The target is a DUF2771 family protein from Sciscionella: MRRYLLPVILGSLLLLTACSAPKPGVSAFTDGDSVRMEPLQYCDVQGTNCTQNGNAAGRLEAVPGKPVQISVDGEISDAPWRVEYRMLDDAGNLSAACSPLYLPGQQFSYTVRPPQGQRLQLINVYQLGGRVTVGPRGVEFGVRGTWTALTAPGAQLPKPGEALCPNVSS

The starting binder is a nanobody (VHH): QVQLVESGGGLVRPGGSLRLSCAASGSVRGFLLMGWYRQAPGKQRELVARILYNGSTYYADSVKGRFTISRDNAKNAVYLQMNSLKPEDTAVYYCNALDTQRGWTEYWGQGTQVTVSS

This is the structural model for those sequences.
């Protein structure tokens, strides 16, 4: 009795609930541990309708001297994307560094390697949106998505819209 | 190591057309922005047009409707089709490209002369 009613009812409910695709994720790996993160913020391709999930930040304790490997889902690499990370030295000075800005299809991973004496605090991944303004002063990008791994106790989430890292020559 | 090389400049009469080309040599995986600037004698260099990796464009008001910028991402090349040329378009034209793989590094070509004269 219950088995025959369940397929019909579930079929109808599934049609009503199958309205959205899963959001793309970012994975981080270090020293044998891993985390997969849903976005803190994710927007449609126009960059206008966004959702936030303040509980989506991952936690992955960084180990001094060990790198953290970042892998992005293929959908993230359909637009320009980059990694920002923040570090503390022994004196408590905060600094930031950035990956290159990867163009679509160029790369699907990045390895975070903090300099000696720097303790990794957090890693942010940004996907820039398809909404772009090209003008006489340059180019401006909307952020489509953000993913954050907290890599030390006491690290704070970035504020929405905060956190373009400085241009860093490698 | 990365070098931008322009070609296609020359002498043309008013109302004529030229097509400028610029290609990158060296170890580069692509540019965020490519563009064209020009400098006439005694004037500052000015932006003519720029094109984003996805094809989005910007044109200076003085060239809108006459010039068309395009790019070939596979070749790391940018082009400027210049139609309805006027004497005031006479300048050295410079290719410009922005690489984001080695930080935010801007490259310039050596320039190609365009002369519009009777």
């Amino acid at each position: 009795m219950r088995r025959y009613l369940l397929p019909v009812i579930l079929g109808s409910l599934l049609l009503l609930t199958a309205c959205s695709a899963p959001k793309p994720g970012v994975s981080a790996f270090t020293d044998g541990d891993s985390v997969r993160m849903e976005p803190l913020q994710y927007c449609d391709v126009q960059g206008t309708n966004c959702t936030q999930n303040g509980n989506a930040a991952g936690r992955l304790e960084a180990v001094p001297g060990k790198p953290v490997q970042i892998s992005v889902d293929g959908e993230i690499s359909d637009a320009p994307w980059r990694v920002e990370y923040r570090m503390l030295d022994d004196a408590g000075n905060l600094s930031a560094a950035c990956s290159p800005l990867y163009l679509p299809g160029q790369q699907f991973s990045y390895t975070v390697r903090p300099p000696q004496g720097q303790r990794l605090q957090l890693i942010n991944v940004y996907q820039l949106g398809g909404r772009v303004t090209v003008g006489p002063r340059g180019v401006e990008f909307g952020v489509r998505g953000t993913w954050t791994a907290l890599t030390a106790p006491g690290a704070q989430l970035p504020k929405p819209g905060e956190a373009l890292c400085p241009n860093v020559s490698s | 190591q990365v070098q931008l090389v322009e070609s296609g400049g020359g002498l043309v009469r008013p109302g004529g057309s030229l097509r400028l080309s610029c290609a990158a040599s060296g170890s580069v995986r692509g540019f965020l922005l490519m563009g064209w600037y020009r400098q006439a004698p005694g004037k500052q260099r000015e932006l003519v047009a720029r094109i984003l990796y996805n094809g989005s464009t910007y044109y200076a008001d003085s060239v809108k409707g006459r010039f068309t910028i395009s790019r070939d991402n596979a070749k790391n090349a940018v082009y400027l089709q210049m139609n309805s040329l006027k004497p005031e378009d006479t300048a050295v034209y410079y290719c410009n490209a922005l690489d984001t793989q080695r930080g935010w590094t801007e490259y310039w070509g050596q320039g190609t002369q365009v002369t519009v004269s009777s």

The site is largely hydrophobic. It includes a target loop from S99 to Q106, a strand-loop-strand stretch from V132 to F141, and nearby target residues such as P80, R82, C98 and P166 to V168. Numbering is sequential along each chain, with no antibody scheme, and every mutation is in the binder. Nothing here was tested at the bench, so structures and effects on binding alike are computed predictions. Each mutant is built on the running best, initially the starting nanobody, and compared with it.

First comes G103D, at a CDR3 glycine with no lasting contact with the target. Predicted affinity is about the same, so the mutation is not kept. The aspartate finds no steady partner either, which probably explains why the added charge matters so little.

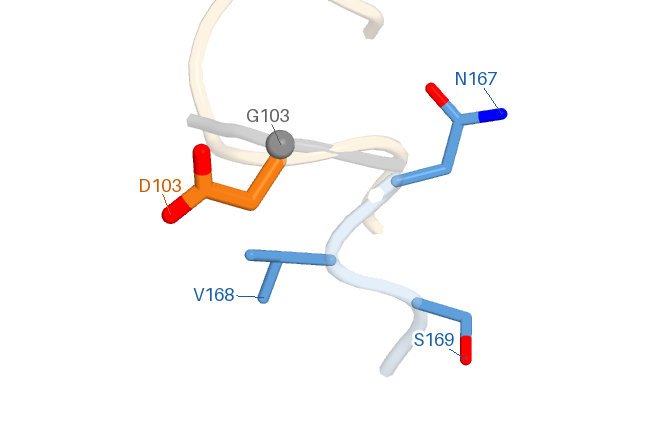
G103D is shown near target N167, V168 and S169, with the old side chain in gray, the new one in orange and target residues in blue. In every panel, a dashed line is a polar contact in that particular model; the description keeps to bonds found in a majority of the models.

R29W replaces a CDR1 arginine that lies against target Q106 and hydrogen bonds to its backbone. Predicted affinity falls, and the arginine stays. Tryptophan still touches target Q106 but loses the hydrogen bond, suggesting that bulk is a poor substitute for a flexible donor here.

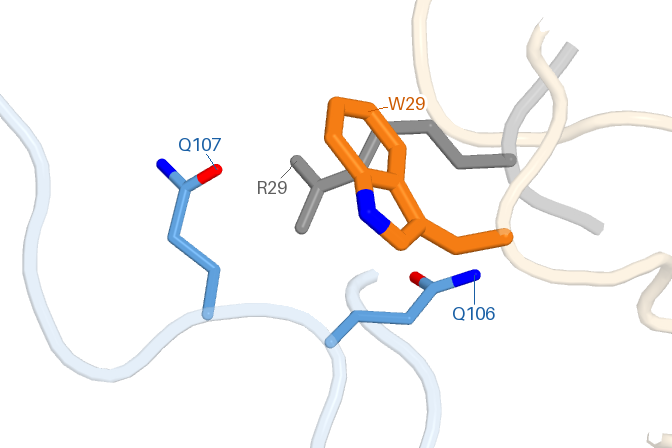
R29W is shown with target Q106 and Q107.

R102V changes a CDR3 arginine that has no stable partner on the target. This mutation is expected to enhance affinity and is carried forward. Valine settles against target C98 and P166, nonpolar surfaces that plausibly suit it better than a long, charged side chain. Other contacts shift too: binder L32 reaches target V168, while binder R29 gives up its bond to the backbone of target Q106.

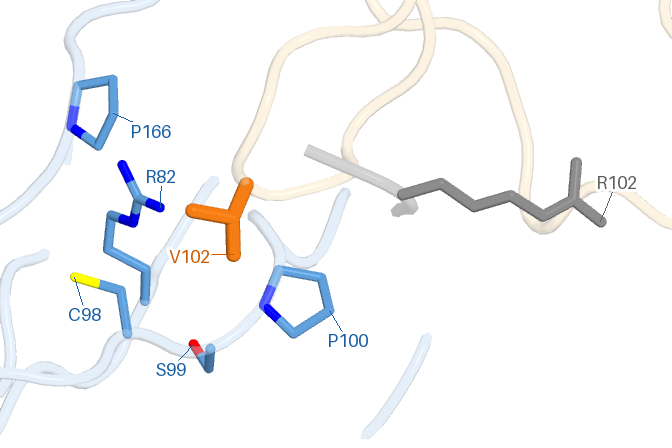
R102V is shown with target R82, C98, S99, P100 and P166, with the old binder laid onto the new pose.

W104F alters a CDR3 tryptophan that contacts target L101, P166, N167 and V168 and hydrogen bonds to the backbone of that proline. The mutant is superior by the score and becomes the running best. Phenylalanine retains target L101, N167 and V168 but lets go of P166. Apparently the hydrogen bond is dispensable and a smaller ring fits more easily.

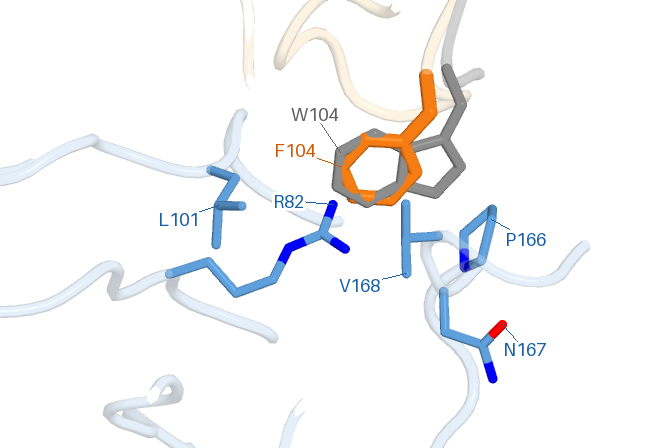
W104F is shown among target R82, L101, P166, N167 and V168.

R29G+R50E+Y58H+T100Q spans all three CDRs. Binder R29 meets target P100 and Q106, binder R50 and Y58 engage target V134 to P136, and binder T100 touches target L101 and L103, with a backbone-to-backbone hydrogen bond to the former. Predicted affinity falls sharply, and the set is discarded. The mutant cannot be placed reliably on the target. Disturbing several contact patches together may be the cause, but no single mutation can be blamed.

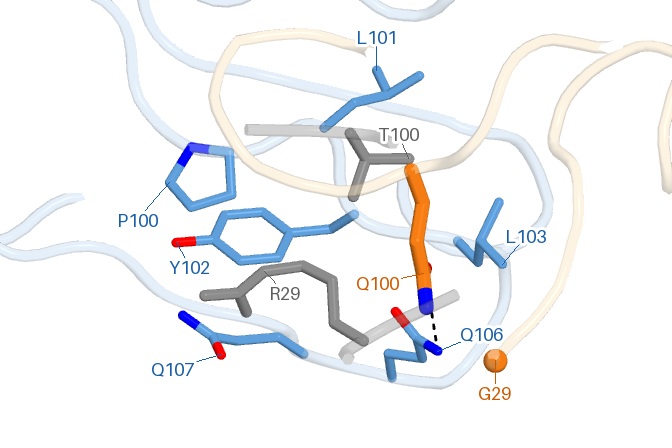
T100Q and R29G are shown with target P100 to L103, Q106 and Q107.

R50V acts on the CDR2 arginine alone, which rests on target V134 and hydrogen bonds to the backbones of target G135 and P136. Predicted affinity rises, and the valine is kept. It contacts target V139, and binder L33 gains target V139 and F141. A compact hydrophobic cluster seems to be worth more here than the arginine's hydrogen bonds.

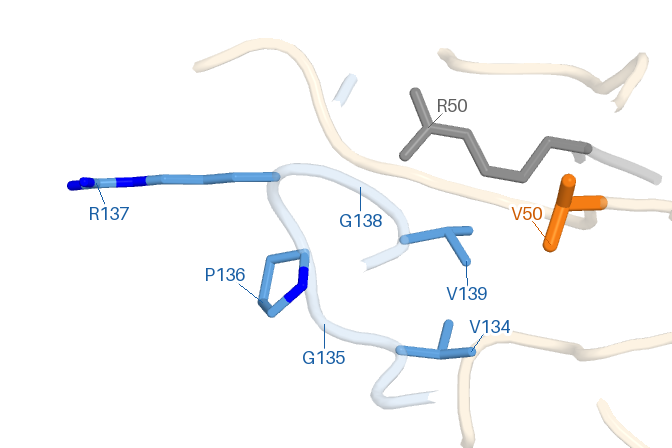
R50V is shown beside target V134 to V139.

T105E changes a CDR3 threonine that makes no persistent target contact. Predicted affinity holds level, so the threonine remains. Glutamate also stays clear of the target and presumably has nothing to pair with.

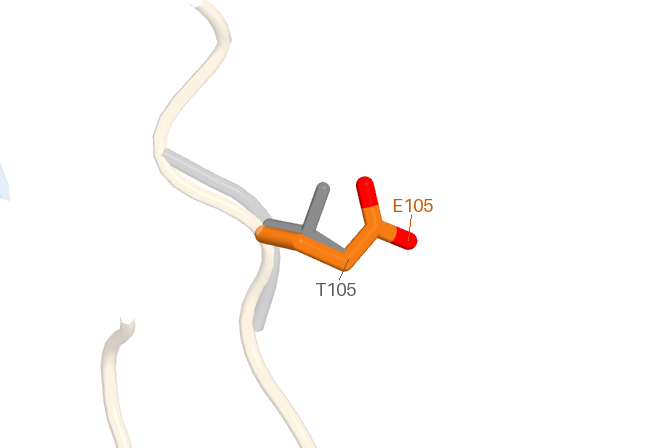
T105E is shown with no target residue close enough to draw.

L98P replaces a CDR3 leucine that only grazes target V168. The mutant is far inferior by the score and is dropped. Proline makes no steady contact, and binder Y53 and T100 both lose target L103. Since proline restricts the backbone and lacks an amide hydrogen, it may distort the base of CDR3 and unsettle contacts elsewhere.

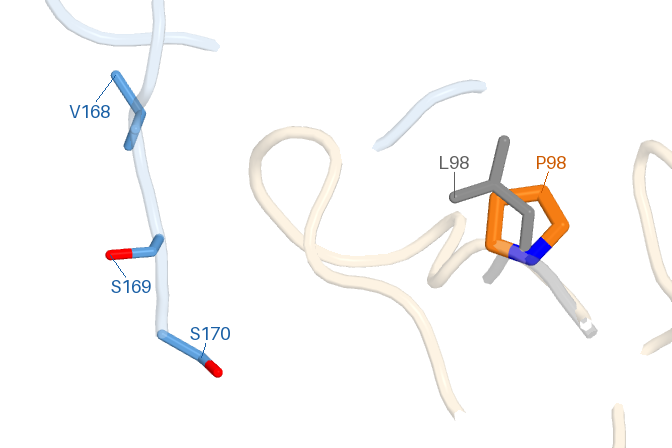
L98P is shown with target V168, S169 and S170.

V28I enlarges a CDR1 valine that has no regular contact with the target. No real change in affinity is predicted, and it is not adopted. Isoleucine does not engage the target either. Neighbouring binder R29 loses its contact with target P100 and a hydrogen bond to target Q106, at no evident cost.

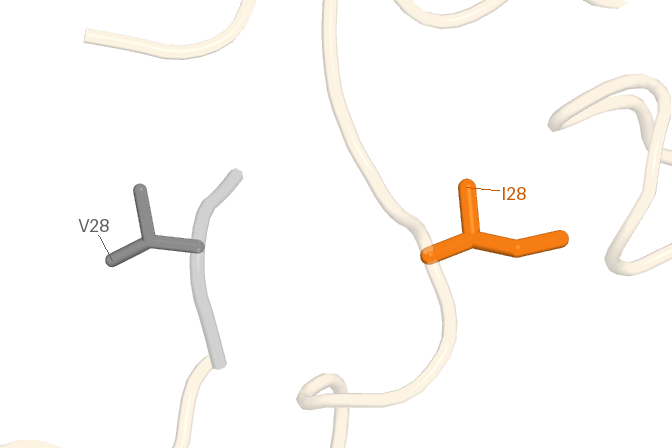
V28I is shown with the old binder laid onto the new pose and no target residue near enough to draw.

L52I reshapes a CDR2 leucine lying against target F141. The two versions are about equal by the score, so leucine stays in the running best. Isoleucine touches the same ring, suggesting that either aliphatic shape serves.

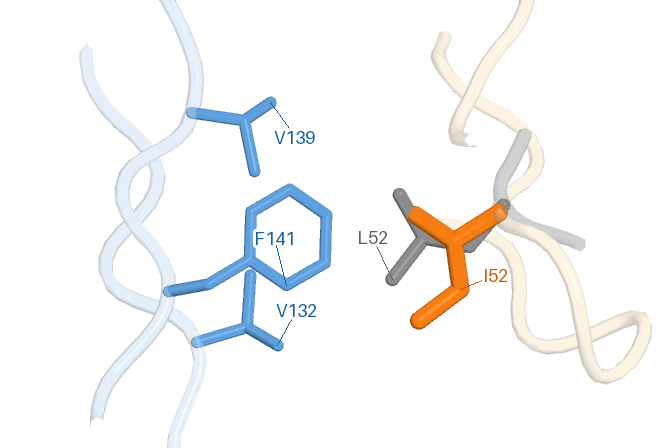
L52I is shown with target V132, V139 and F141.

G30N+L32E+L33I+V50I combines changes in CDR1 and CDR2. Binder G30 skims target L103, and binder L32 contacts target L101, F141 and V168. Binder L33 meets target V139 and F141, and binder V50 shares target V139. The combination is expected to reduce affinity greatly and is rejected. No dependable bound arrangement emerges. Putting glutamate into the hydrophobic surroundings of binder position 32 is a plausible cause, although this mutant does not isolate it.

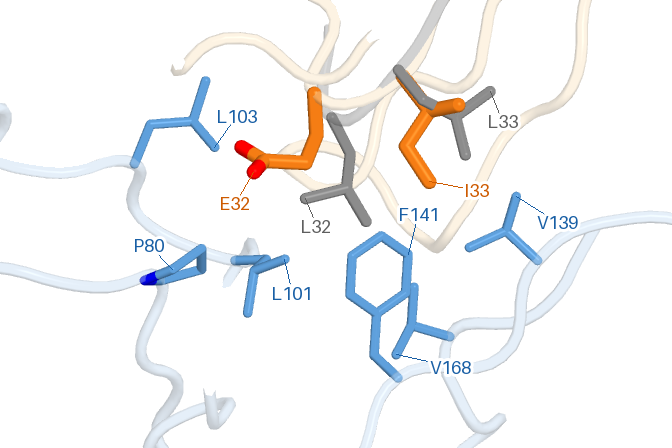
L32E and L33I are shown with target P80, L101, L103, V139, F141 and V168, with the mutant laid onto the earlier design's pose.

L33V+L52I+G103D+F104L involves every CDR. Beforehand, binder L33 touches target V139 and F141, binder L52 touches target F141, and binder G103 has no steady partner. Binder F104 lies against target R82, L101, N167 and V168. Predicted affinity rises, and all four mutations are carried forward.

Binder V33 and I52 keep their predecessors' partners, D103 brushes target R82 and P166, and binder L104 keeps all but target V168. Binder Y53 also regains target F141. L52I and G103D were each neutral on earlier backgrounds, so the smaller side chains at 33 and 104 may improve the fit, but the gain can only be assigned to the set.

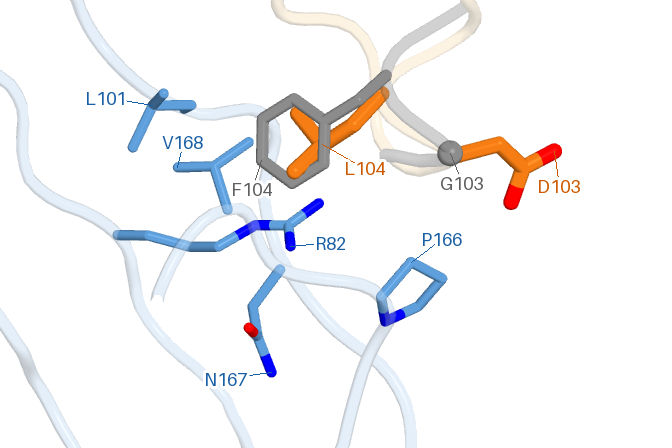
F104L and G103D are shown with target R82, L101, P166, N167 and V168.

V50R+I52L+V102R+L104F restores four earlier residues. In the running best, binder V50 and I52 touch target V139 and F141 respectively. Binder V102 contacts target C98 and P100 and bonds through its backbone to target R82, while binder L104 meets target R82, L101 and N167. Predicted affinity drops steeply, and none is kept.

Binder R50 now engages target G135 and G138 instead of V139, binder R102 lacks the contact with target P100, and binder V33 loses target F141. The arginines are reasonable suspects, since replacing each helped earlier, though the other two mutations may contribute.

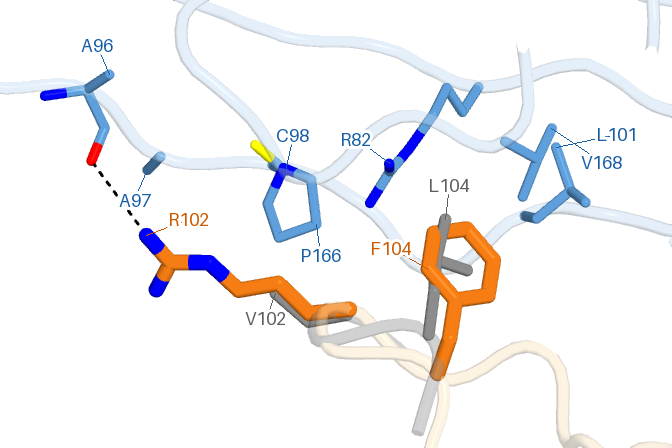
V102R and L104F are shown with target R82, A96 to C98, L101, P166 and V168.

In G30D+I52L+L98V+D103N, only binder I52 starts with a firm contact, to target F141. Binder G30 lightly touches target L103, binder L98 grazes target V168, and binder D103 brushes target R82 and P166. Expected affinity is essentially unchanged, and the running best stands. Binder D30 contacts target L103 and hydrogen bonds to target Q106, while binder R29 loses its bonds to that glutamine. Binder L52 adds target V132. These gains and losses may simply cancel.

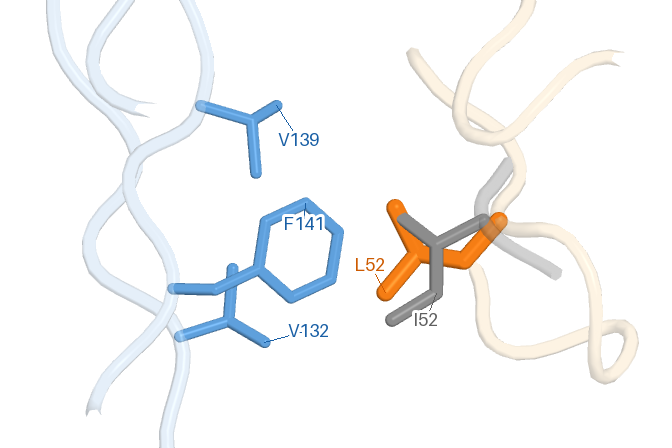
I52L is shown beside target V132, V139 and F141.

L98K puts a charge in place of the leucine that skims target V168. Predicted affinity stays about where it was, and leucine is retained. Lysine makes only glancing contact with target V139 and V168. Tolerance of lysine here, and of valine in the preceding combination, supports a backbone explanation for the proline result.

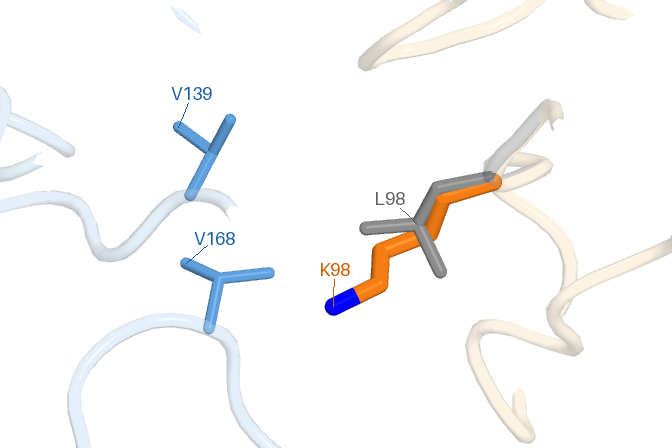
L98K is shown with target V139 and V168.

L32F enlarges a CDR1 leucine now surrounded by target P80, L101, L128, F141 and V168. By the score this mutant is greatly inferior, and it is set aside. Phenylalanine keeps those partners except target V168, but binder V33 loses target V139 and binder Y53 loses target F141. The ring is probably too bulky for the pocket and displaces its neighbours.

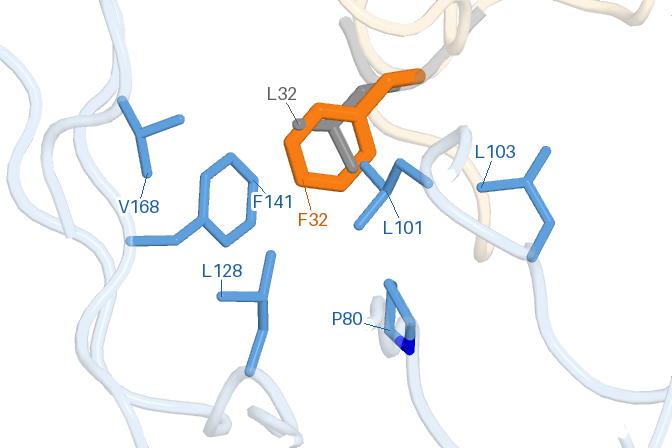
L32F is shown among target P80, L101, L103, L128, F141 and V168.

T100D replaces the CDR3 threonine that pairs its backbone with target L101 and rests against target L101 and L103. The mutation is expected to reduce affinity, so threonine stays. Aspartate preserves these contacts, so they do not explain the loss. A charge beside two leucines may be costly, and binder R29 also loses its contact with target P100 and a hydrogen bond to target Q106.

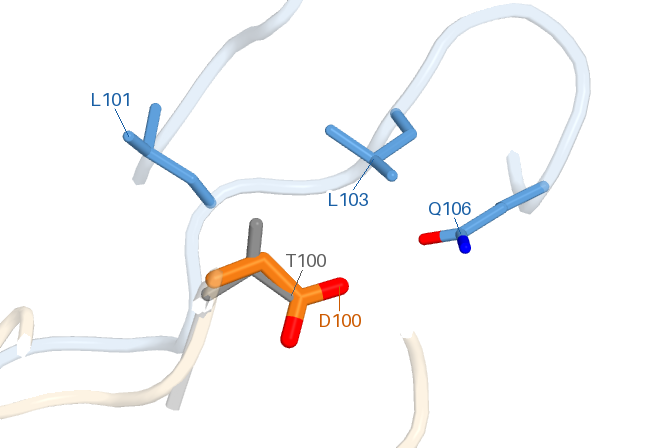
T100D is shown with target L101, L103 and Q106.

Y53M swaps out a CDR2 tyrosine that spans target P80, L103, P104 and F141. Predicted affinity falls a long way, and tyrosine is retained. Modelling gives no trustworthy placement for this mutant. A flexible methionine probably cannot replace the broad, rigid face that an aromatic ring offers to prolines and other nonpolar groups.

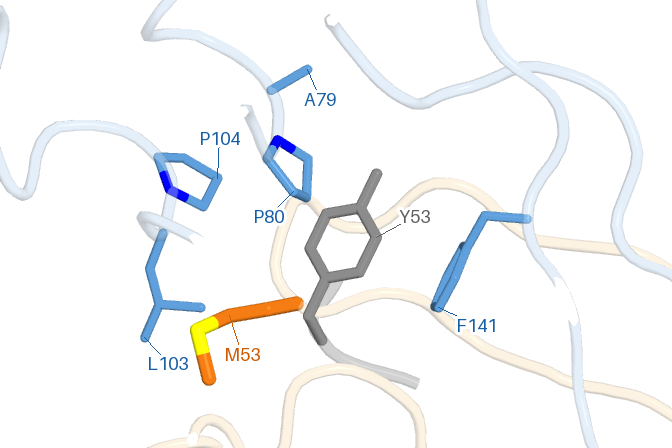
Y53M is shown with target A79, P80, L103, P104 and F141.

The best design overall carries L33V+R50V+L52I+R102V+G103D+W104L. It is far superior to the start by the score, and its interface is predicted with confidence.

Its sequence is: QVQLVESGGGLVRPGGSLRLSCAASGSVRGFLVMGWYRQAPGKQRELVAVIIYNGSTYYADSVKGRFTISRDNAKNAVYLQMNSLKPEDTAVYYCNALDTQVDLTEYWGQGTQVTVSS

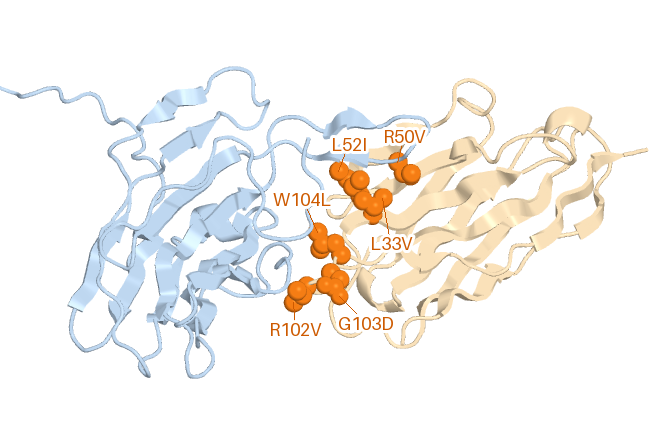
The whole final complex is shown with the target in pale blue, the binder in pale orange and side chains that differ from the start as orange spheres.

For this target, the predictions favor compact hydrophobic side chains around an aromatic anchor. Keep binder L32 in the pocket lined by target L101, L128 and F141, and binder Y53 across target P80, L103 and P104. Modest aliphatic residues at binder 33, 50 and 52 suit the patch at target V139 and F141. In CDR3, the preference is for valine at 102, against target C98 and P100, and for a hydrophobic residue smaller than tryptophan at binder 104. For polar contacts, keep binder R29 by target Q106 and binder T100 paired with the backbone of target L101.

Binder positions 28, 103 and 105 tolerate the substitutions tried, as does 98 apart from proline. Besides that proline, the predictions argue against arginine at binder 50 or 102, tryptophan at 29, a larger ring at 32, aspartate at 100 and loss of the aromatic ring at 53.